The target is an HTH MarR-type domain-containing protein from Mycobacteriaceae, possibly a single domain of it: MRTVRQHSLATLLLYCQRDLLAEFVPFLEERGLTLDQWRILAALQGTEGIPMAELASTAVLPPPSLTRNMDRLVERGSVVRAVDRADRRKVVAVLTPAGKRDVAELRRHEREAERAMADRMGRHRFDSLVAELTELVDPL

The starting binder is a nanobody (VHH) of 116 residues: QVQLQESGGGLVQAGGSLRLSCVASGRIDDNRRMVWFRQAPGKERKFVAAIKGSRTKYAESVKGRFTISRDNAKNTVHLQMNSLKPEDTAVYYCHSRRSFSPIEYWGKGTQVTVSS

Modelled complex:
């Protein structure tokens, strides 16, 4: 039972994440993926690759964790390391065709979990919330 | 990994137009924030306009006169500057950052001078 006192933003975001992950994580587990591996895959969707130097921050992972999870994703054929076309000294992480298919399907399930949350508060209010959070964490 | 080069600056009469371009050496996608800043002599660098994906933002002083756009196929961002005023005189800088990346990239700037 929630007290009358307000929760911090960090705690509220944690509750939101808990609810979303509860609906989504089983689909990751079916594919043998961890949440950390999913963070890497999700960061790569819609890109032509991300330099390894930027990927840890983009996926919100400590650098040692990034390295371990990248190795596992390469072994399963979901990503490759490639030479950057613009700077051949740099290595980028790129989704394979198999990785792209997995990400697309998992994103669909992720969006389904979001719709359940949107239904609780109304679509307009949910879209506004997401827009405000986007501006907060990634201002233009 | 991304190098930025501005072009299109120059001298123009008040009321005139200029089109600035910023060419990136790396890929530009919807997750890369592209920004124009400007700096008049002896003043602080100021925000002019930004674009990320389909979202745009303008400083109030340029709204309605300037338009930012991007061509991802050419890795280029443009700033169309119309109805130029002497107070628009500055060095214009292109800036880039990918979402959630700590790495920022800056161009060397291009001079825009608007005469009375």

Numbering is sequential along each chain, not by an antibody scheme. The site spans the target's Glu48 to Ser57, the loop carrying Lys90, and the tail from Glu135 to Leu140. At the outset, the binder's CDR3 bridges the target's Glu54 and Asp138, while CDR2 meets the tail. All structures and binding effects here are computed estimates, which experiments would have to confirm.

The first candidate changes alanine 50 to methionine, arginine 55 to methionine and lysine 57 to phenylalanine, and our model estimates that binding falls sharply. In CDR2, Ala50 and Lys57 lay against the target's Leu140, and Arg55 paired with its Glu135. The variant cannot be placed reliably; crowding or lost charge may be responsible, but no swap is isolated.

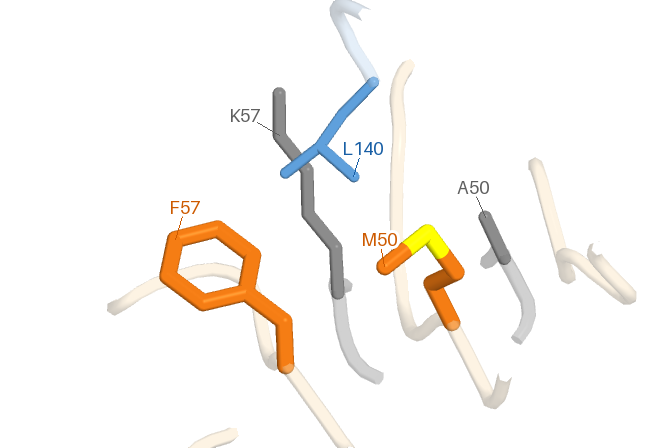
Alanine 50 to methionine and lysine 57 to phenylalanine near Leu140, with old side chains gray, new ones orange and target residues blue. In every panel, a dashed line is a polar contact in that particular model; a bond that most other predictions lack is treated as absent in the text.

In the arginine 32 to tyrosine variant, the predicted hold on the target is about the same. This CDR1 arginine only grazed the target's Glu54, so there is probably little to lose. The tyrosine finds no steady partner, and the binder's Arg98 loses its salt bridge to Glu54. The starting design remains the current lead.

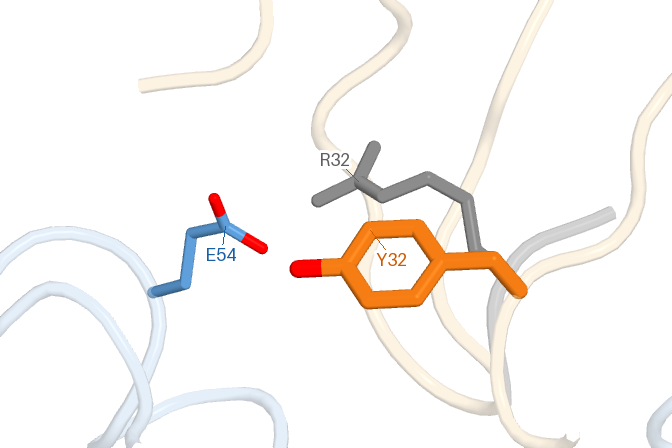
Arginine 32 to tyrosine, with the target's Glu54.

The model says that proline 102 to phenylalanine strengthens the interface. Both residues rest on the target's Ser57, but phenylalanine adds a backbone hydrogen bond to it, plausibly because it has the amide hydrogen that proline lacks. Nearby in CDR3, Ser101 shifts its hydrogen bond from Glu54 to Ser57, and Tyr105 settles against Glu54. This candidate becomes the current lead.

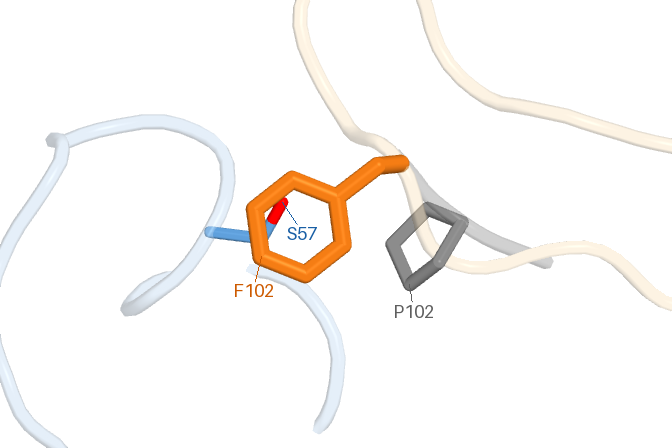
Proline 102 to phenylalanine, with the target's Ser57.

For lysine 57 to tyrosine, we estimate diminished binding, so lysine stays. Either side chain lies against the target's Leu140, and the binder even gains polar contacts with Asp138 and Pro139. The contacts do not explain the decline.

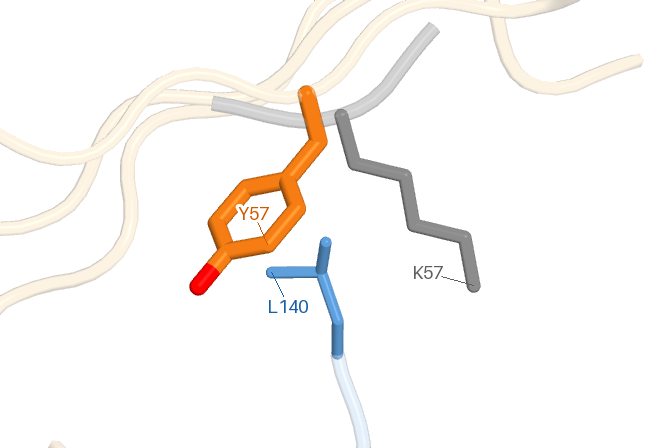
Lysine 57 to tyrosine, with the target's Leu140.

With arginine 32 to alanine, the predicted hold is far weaker. In the current lead, Arg32 forms a salt bridge with the target's Glu54. A methyl group can neither reach nor bond to that carboxylate, which may be why no dependable binding arrangement emerges.

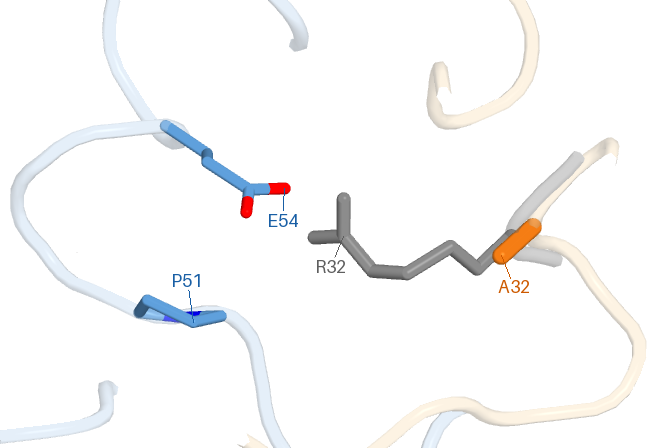
Arginine 32 to alanine, with the target's Pro51 and Glu54.

According to the model, asparagine 31 to methionine greatly weakens the interface. This CDR1 asparagine merely brushed the target's Gly46 and Thr47, and methionine makes no lasting contact. So little is lost directly that the cause is unclear, though an effect on loop shape is possible.

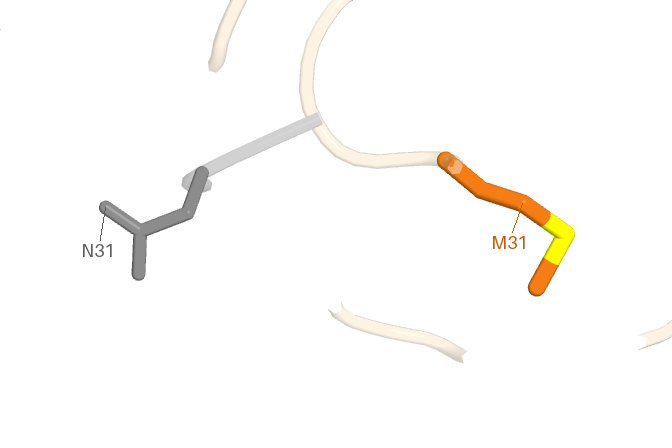
Asparagine 31 to methionine, with the old binder laid onto the new pose and no target residue close enough to draw.

The next candidate combines glycine 26 to tryptophan, threonine 56 to isoleucine and serine 101 to asparagine, and estimated binding drops steeply. The binder's Gly26 and Thr56 were peripheral, whereas Ser101 hydrogen-bonded to the target's Ser57. Disturbing that bond or replacing a flexible glycine could matter, but the complex is too uncertain to tell.

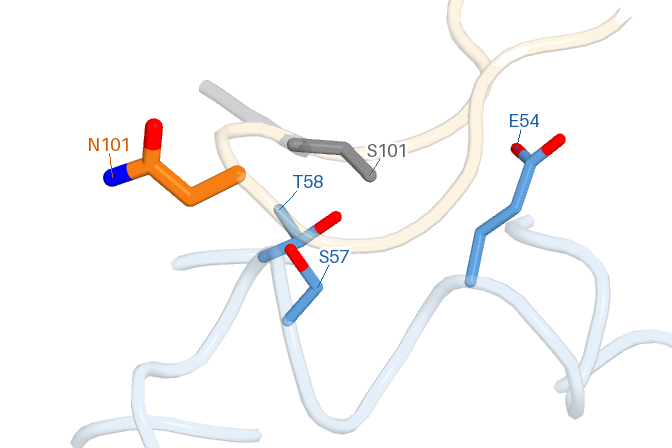
Serine 101 to asparagine, with the variant laid onto the earlier design's pose beside the target's Glu54, Ser57 and Thr58.

In the variant with alanine 50 to phenylalanine, phenylalanine 100 to asparagine and isoleucine 103 to alanine, the computed hold is much weaker. The binder's Ala50 and Ile103 hardly met the target, but Phe100 covered its Val137 and Asp138. Losing that ring is a reasonable suspect, though the swaps are confounded and the model finds no convincing placement.

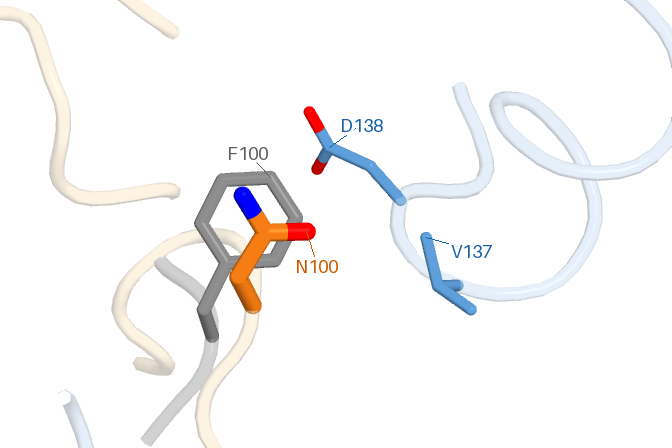
Phenylalanine 100 to asparagine, with the target's Val137 and Asp138.

The model indicates that serine 99 to lysine weakens the interface. In CDR3, the serine hydrogen-bonded to the target's Asp138; lysine leans on that residue without forming a salt bridge. Opposite charge apparently cannot replace a short, well-placed hydroxyl.

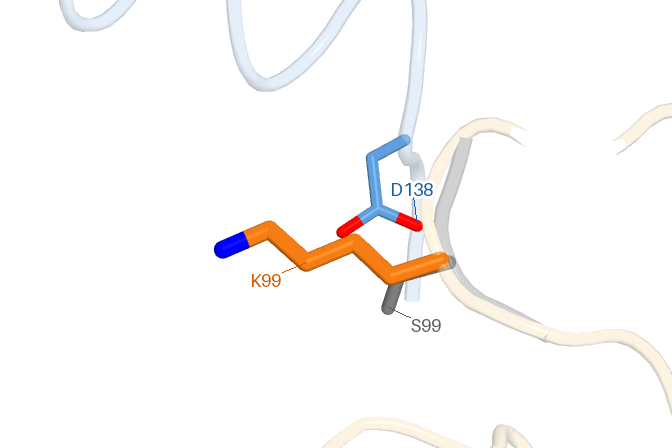
Serine 99 to lysine, with the target's Asp138.

We estimate that arginine 32 to lysine greatly diminishes binding. The charge is preserved, yet the salt bridge to the target's Glu54 fades to a glancing contact. Lysine is shorter and lacks the broad guanidinium group, suggesting that reach and geometry count here. The current lead still carries only Phe102.

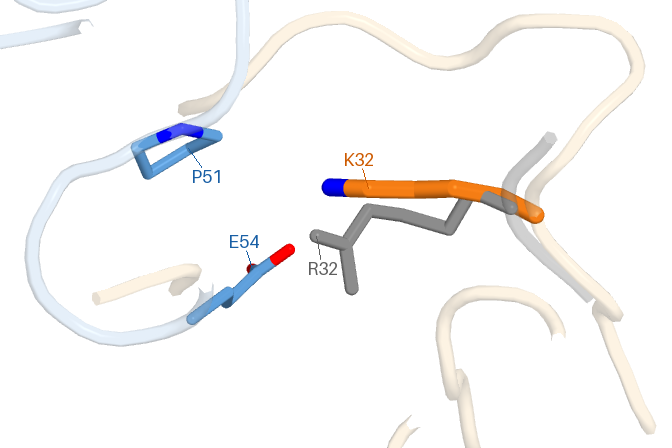
Arginine 32 to lysine, with the target's Pro51 and Glu54.

With arginine 32 to tyrosine, isoleucine 51 to methionine and arginine 98 to tyrosine together, the predicted hold is stronger. The binder gives up its salt bridges to the target's Glu54, but Tyr32 hydrogen-bonds to and rests against that residue. Tyr98 keeps the arginine's contact with the target's Ile50 and extends across Pro51 and Glu54, a partly nonpolar surface suited to a ring. The binder's Met51, like the isoleucine, scarcely reaches Leu140. Elsewhere, Phe100 gains a backbone hydrogen bond to Asp138, and Ser101 regains its bond to Glu54. Tyr32 alone was neutral in the starting design, so context may matter, and no swap can take sole credit. All three enter the current lead.

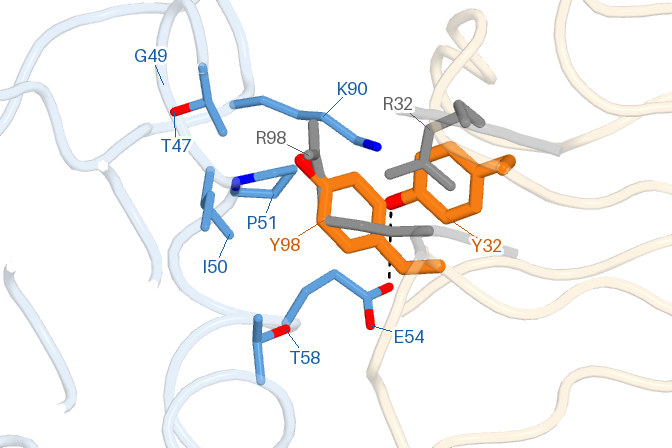
Arginine 98 to tyrosine and arginine 32 to tyrosine, with target residues including Ile50, Pro51 and Glu54.

The model says that tyrosine 98 to threonine severely weakens the interface, and it can no longer position the binder with confidence. Threonine is probably too short to cover the target's Ile50, Pro51 and Glu54 as the ring did. Even the earlier arginine reached Ile50 and Glu54.

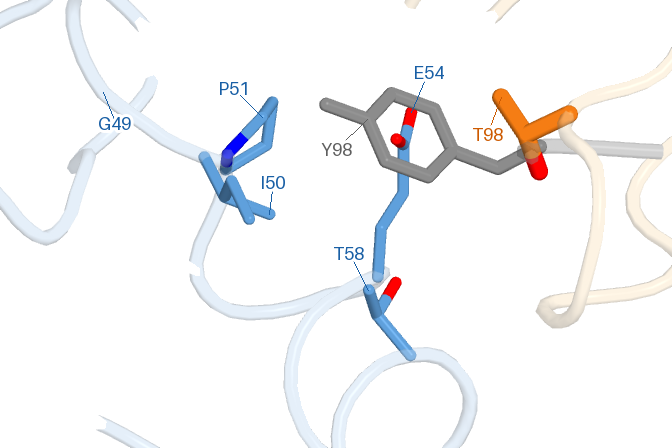
Tyrosine 98 to threonine, with target residues including Ile50, Pro51 and Glu54.

For serine 99 to leucine, estimated binding falls a long way. Leucine offers no side-chain hydrogen bond and only skims the target's Asp138, while the neighboring Phe100 loses its backbone bond to that residue. Together with the lysine result, this suggests a need for a small polar side chain.

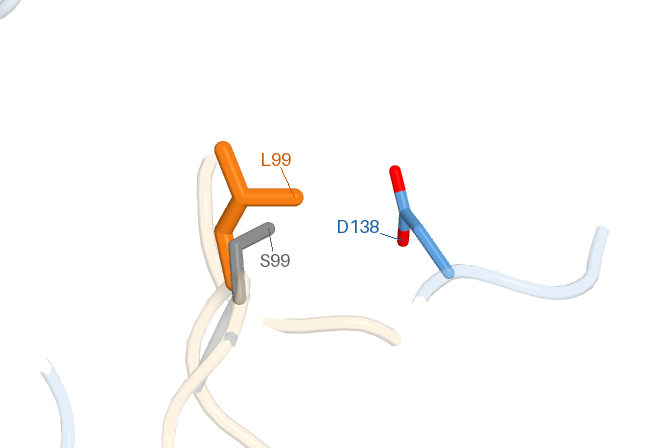
Serine 99 to leucine, with the target's Asp138.

In the variant with tyrosine 32 to arginine, phenylalanine 100 to tyrosine and isoleucine 103 to valine, the modelled hold is weaker. Arg32 restores a salt bridge to the target's Glu54, but Tyr98 slips off Pro51 and Glu54. Tyr100 still covers Val137 and Asp138, though without the backbone bond, and Val103 meets Glu54 where isoleucine met Ser57. The binder's Arg27 regains a salt bridge to Glu48 but approaches the like-charged Arg85. The cost cannot be assigned to one swap, and none is kept.

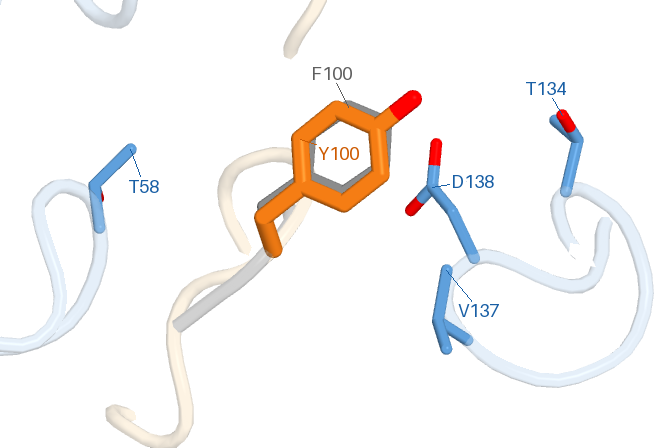
Phenylalanine 100 to tyrosine, with the target's Thr58, Thr134, Val137 and Asp138.

Another candidate makes arginine 27 to glutamine, arginine 55 to serine and serine 101 to aspartate, which the model says greatly weakens the interface. The binder's Arg27 engaged the target's Ala86 and Lys90, Arg55 lay on Leu140, and Ser101 hydrogen-bonded to Glu54 and Ser57. No reliable complex results. Aspartate beside Glu54 could be repulsive, although the loss of either arginine may also contribute.

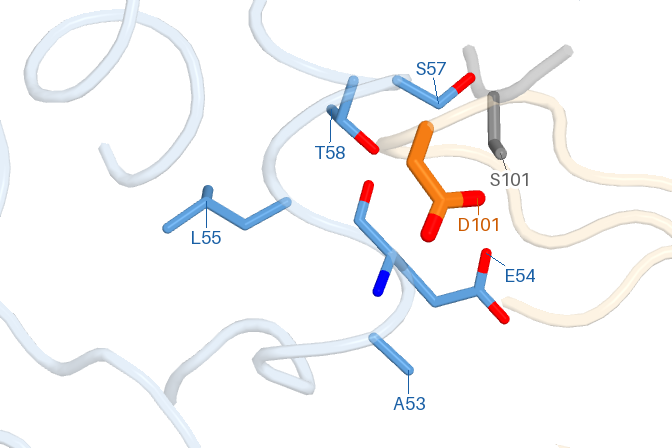
Serine 101 to aspartate, with the variant laid onto the earlier design's pose beside target residues including Glu54 and Ser57.

Our model estimates that phenylalanine 102 to asparagine boosts binding. Asparagine keeps the backbone hydrogen bond to the target's Ser57 and adds one through its side-chain amide, a natural partner for a hydroxyl. The earlier gain at this position therefore probably owed more to the backbone than to the ring. The binder's Phe100 now also reaches Thr134, and Arg27 gains a backbone bond to Asp87. This becomes the current lead.

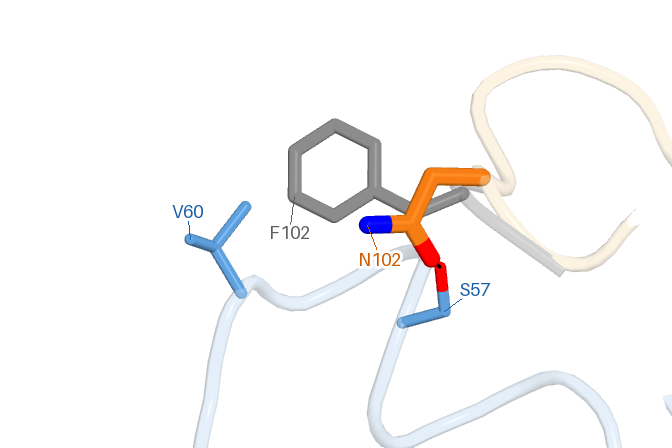
Phenylalanine 102 to asparagine, with the target's Ser57 and Val60.

In the phenylalanine 100 to alanine variant, the predicted hold is far weaker, and the binder's placement becomes uncertain. Phe100 lay across the target's Thr134, Val137 and Asp138 and bonded to Asp138 through its backbone. Since this swap stands alone, it supports the inference that the ring anchors CDR3 on the target's terminal helix.

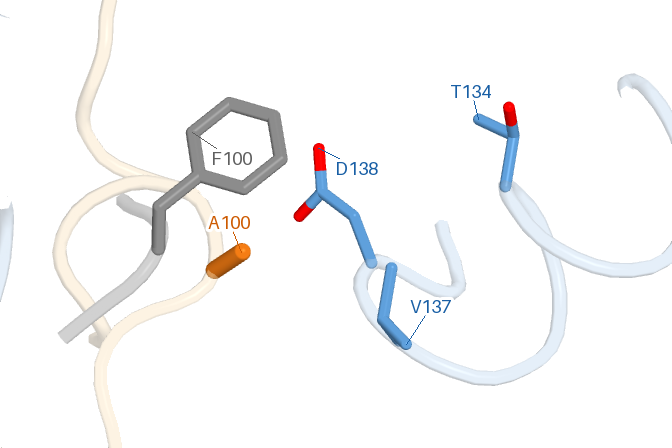
Phenylalanine 100 to alanine, with the target's Thr134, Val137 and Asp138.

The best design overall carries Tyr32, Met51, Tyr98 and Asn102. It has a confidently modelled interface and is predicted to bind far better than the start: QVQLQESGGGLVQAGGSLRLSCVASGRIDDNYRMVWFRQAPGKERKFVAAMKGSRTKYAESVKGRFTISRDNAKNTVHLQMNSLKPEDTAVYYCHSRYSFSNIEYWGKGTQVTVSS

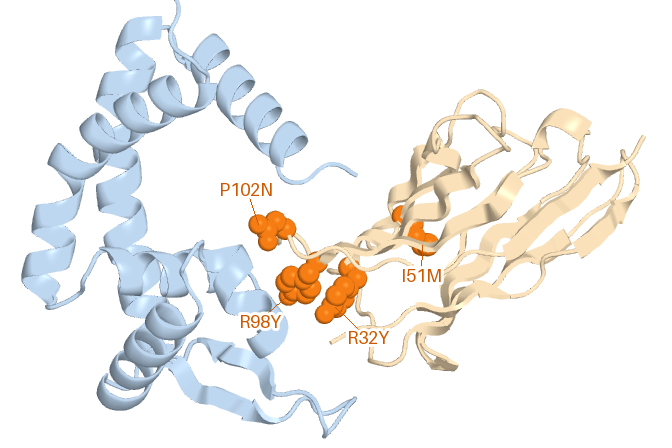
The whole final complex, with the target pale blue, the binder pale orange and side chains that differ from the start as orange spheres.

Against this target, the predictions favor a CDR3 that combines aromatic cover with short hydrogen bonds. On the binder, they favor tyrosine at 98 over the target's Ile50, Pro51 and Glu54, and phenylalanine at 100 over Thr134, Val137 and Asp138. They favor serine at 99 for Asp138, and at 102 a free backbone amide with a polar side chain, best supplied here by asparagine, for Ser57. Position 32 appears to need a large side chain able to bond to Glu54, with tyrosine in the best design. Ser101 bonds to Glu54 and Ser57, although its replacements were never tested alone. The predictions argue against shrinking 32, 98 or 100, enlarging 99, returning proline to 102, or introducing methionine at 31 or tyrosine at 57. They also caution against relying on positive charge alone, since lysine fares poorly beside both Glu54 and Asp138 when placed at 32 or 99.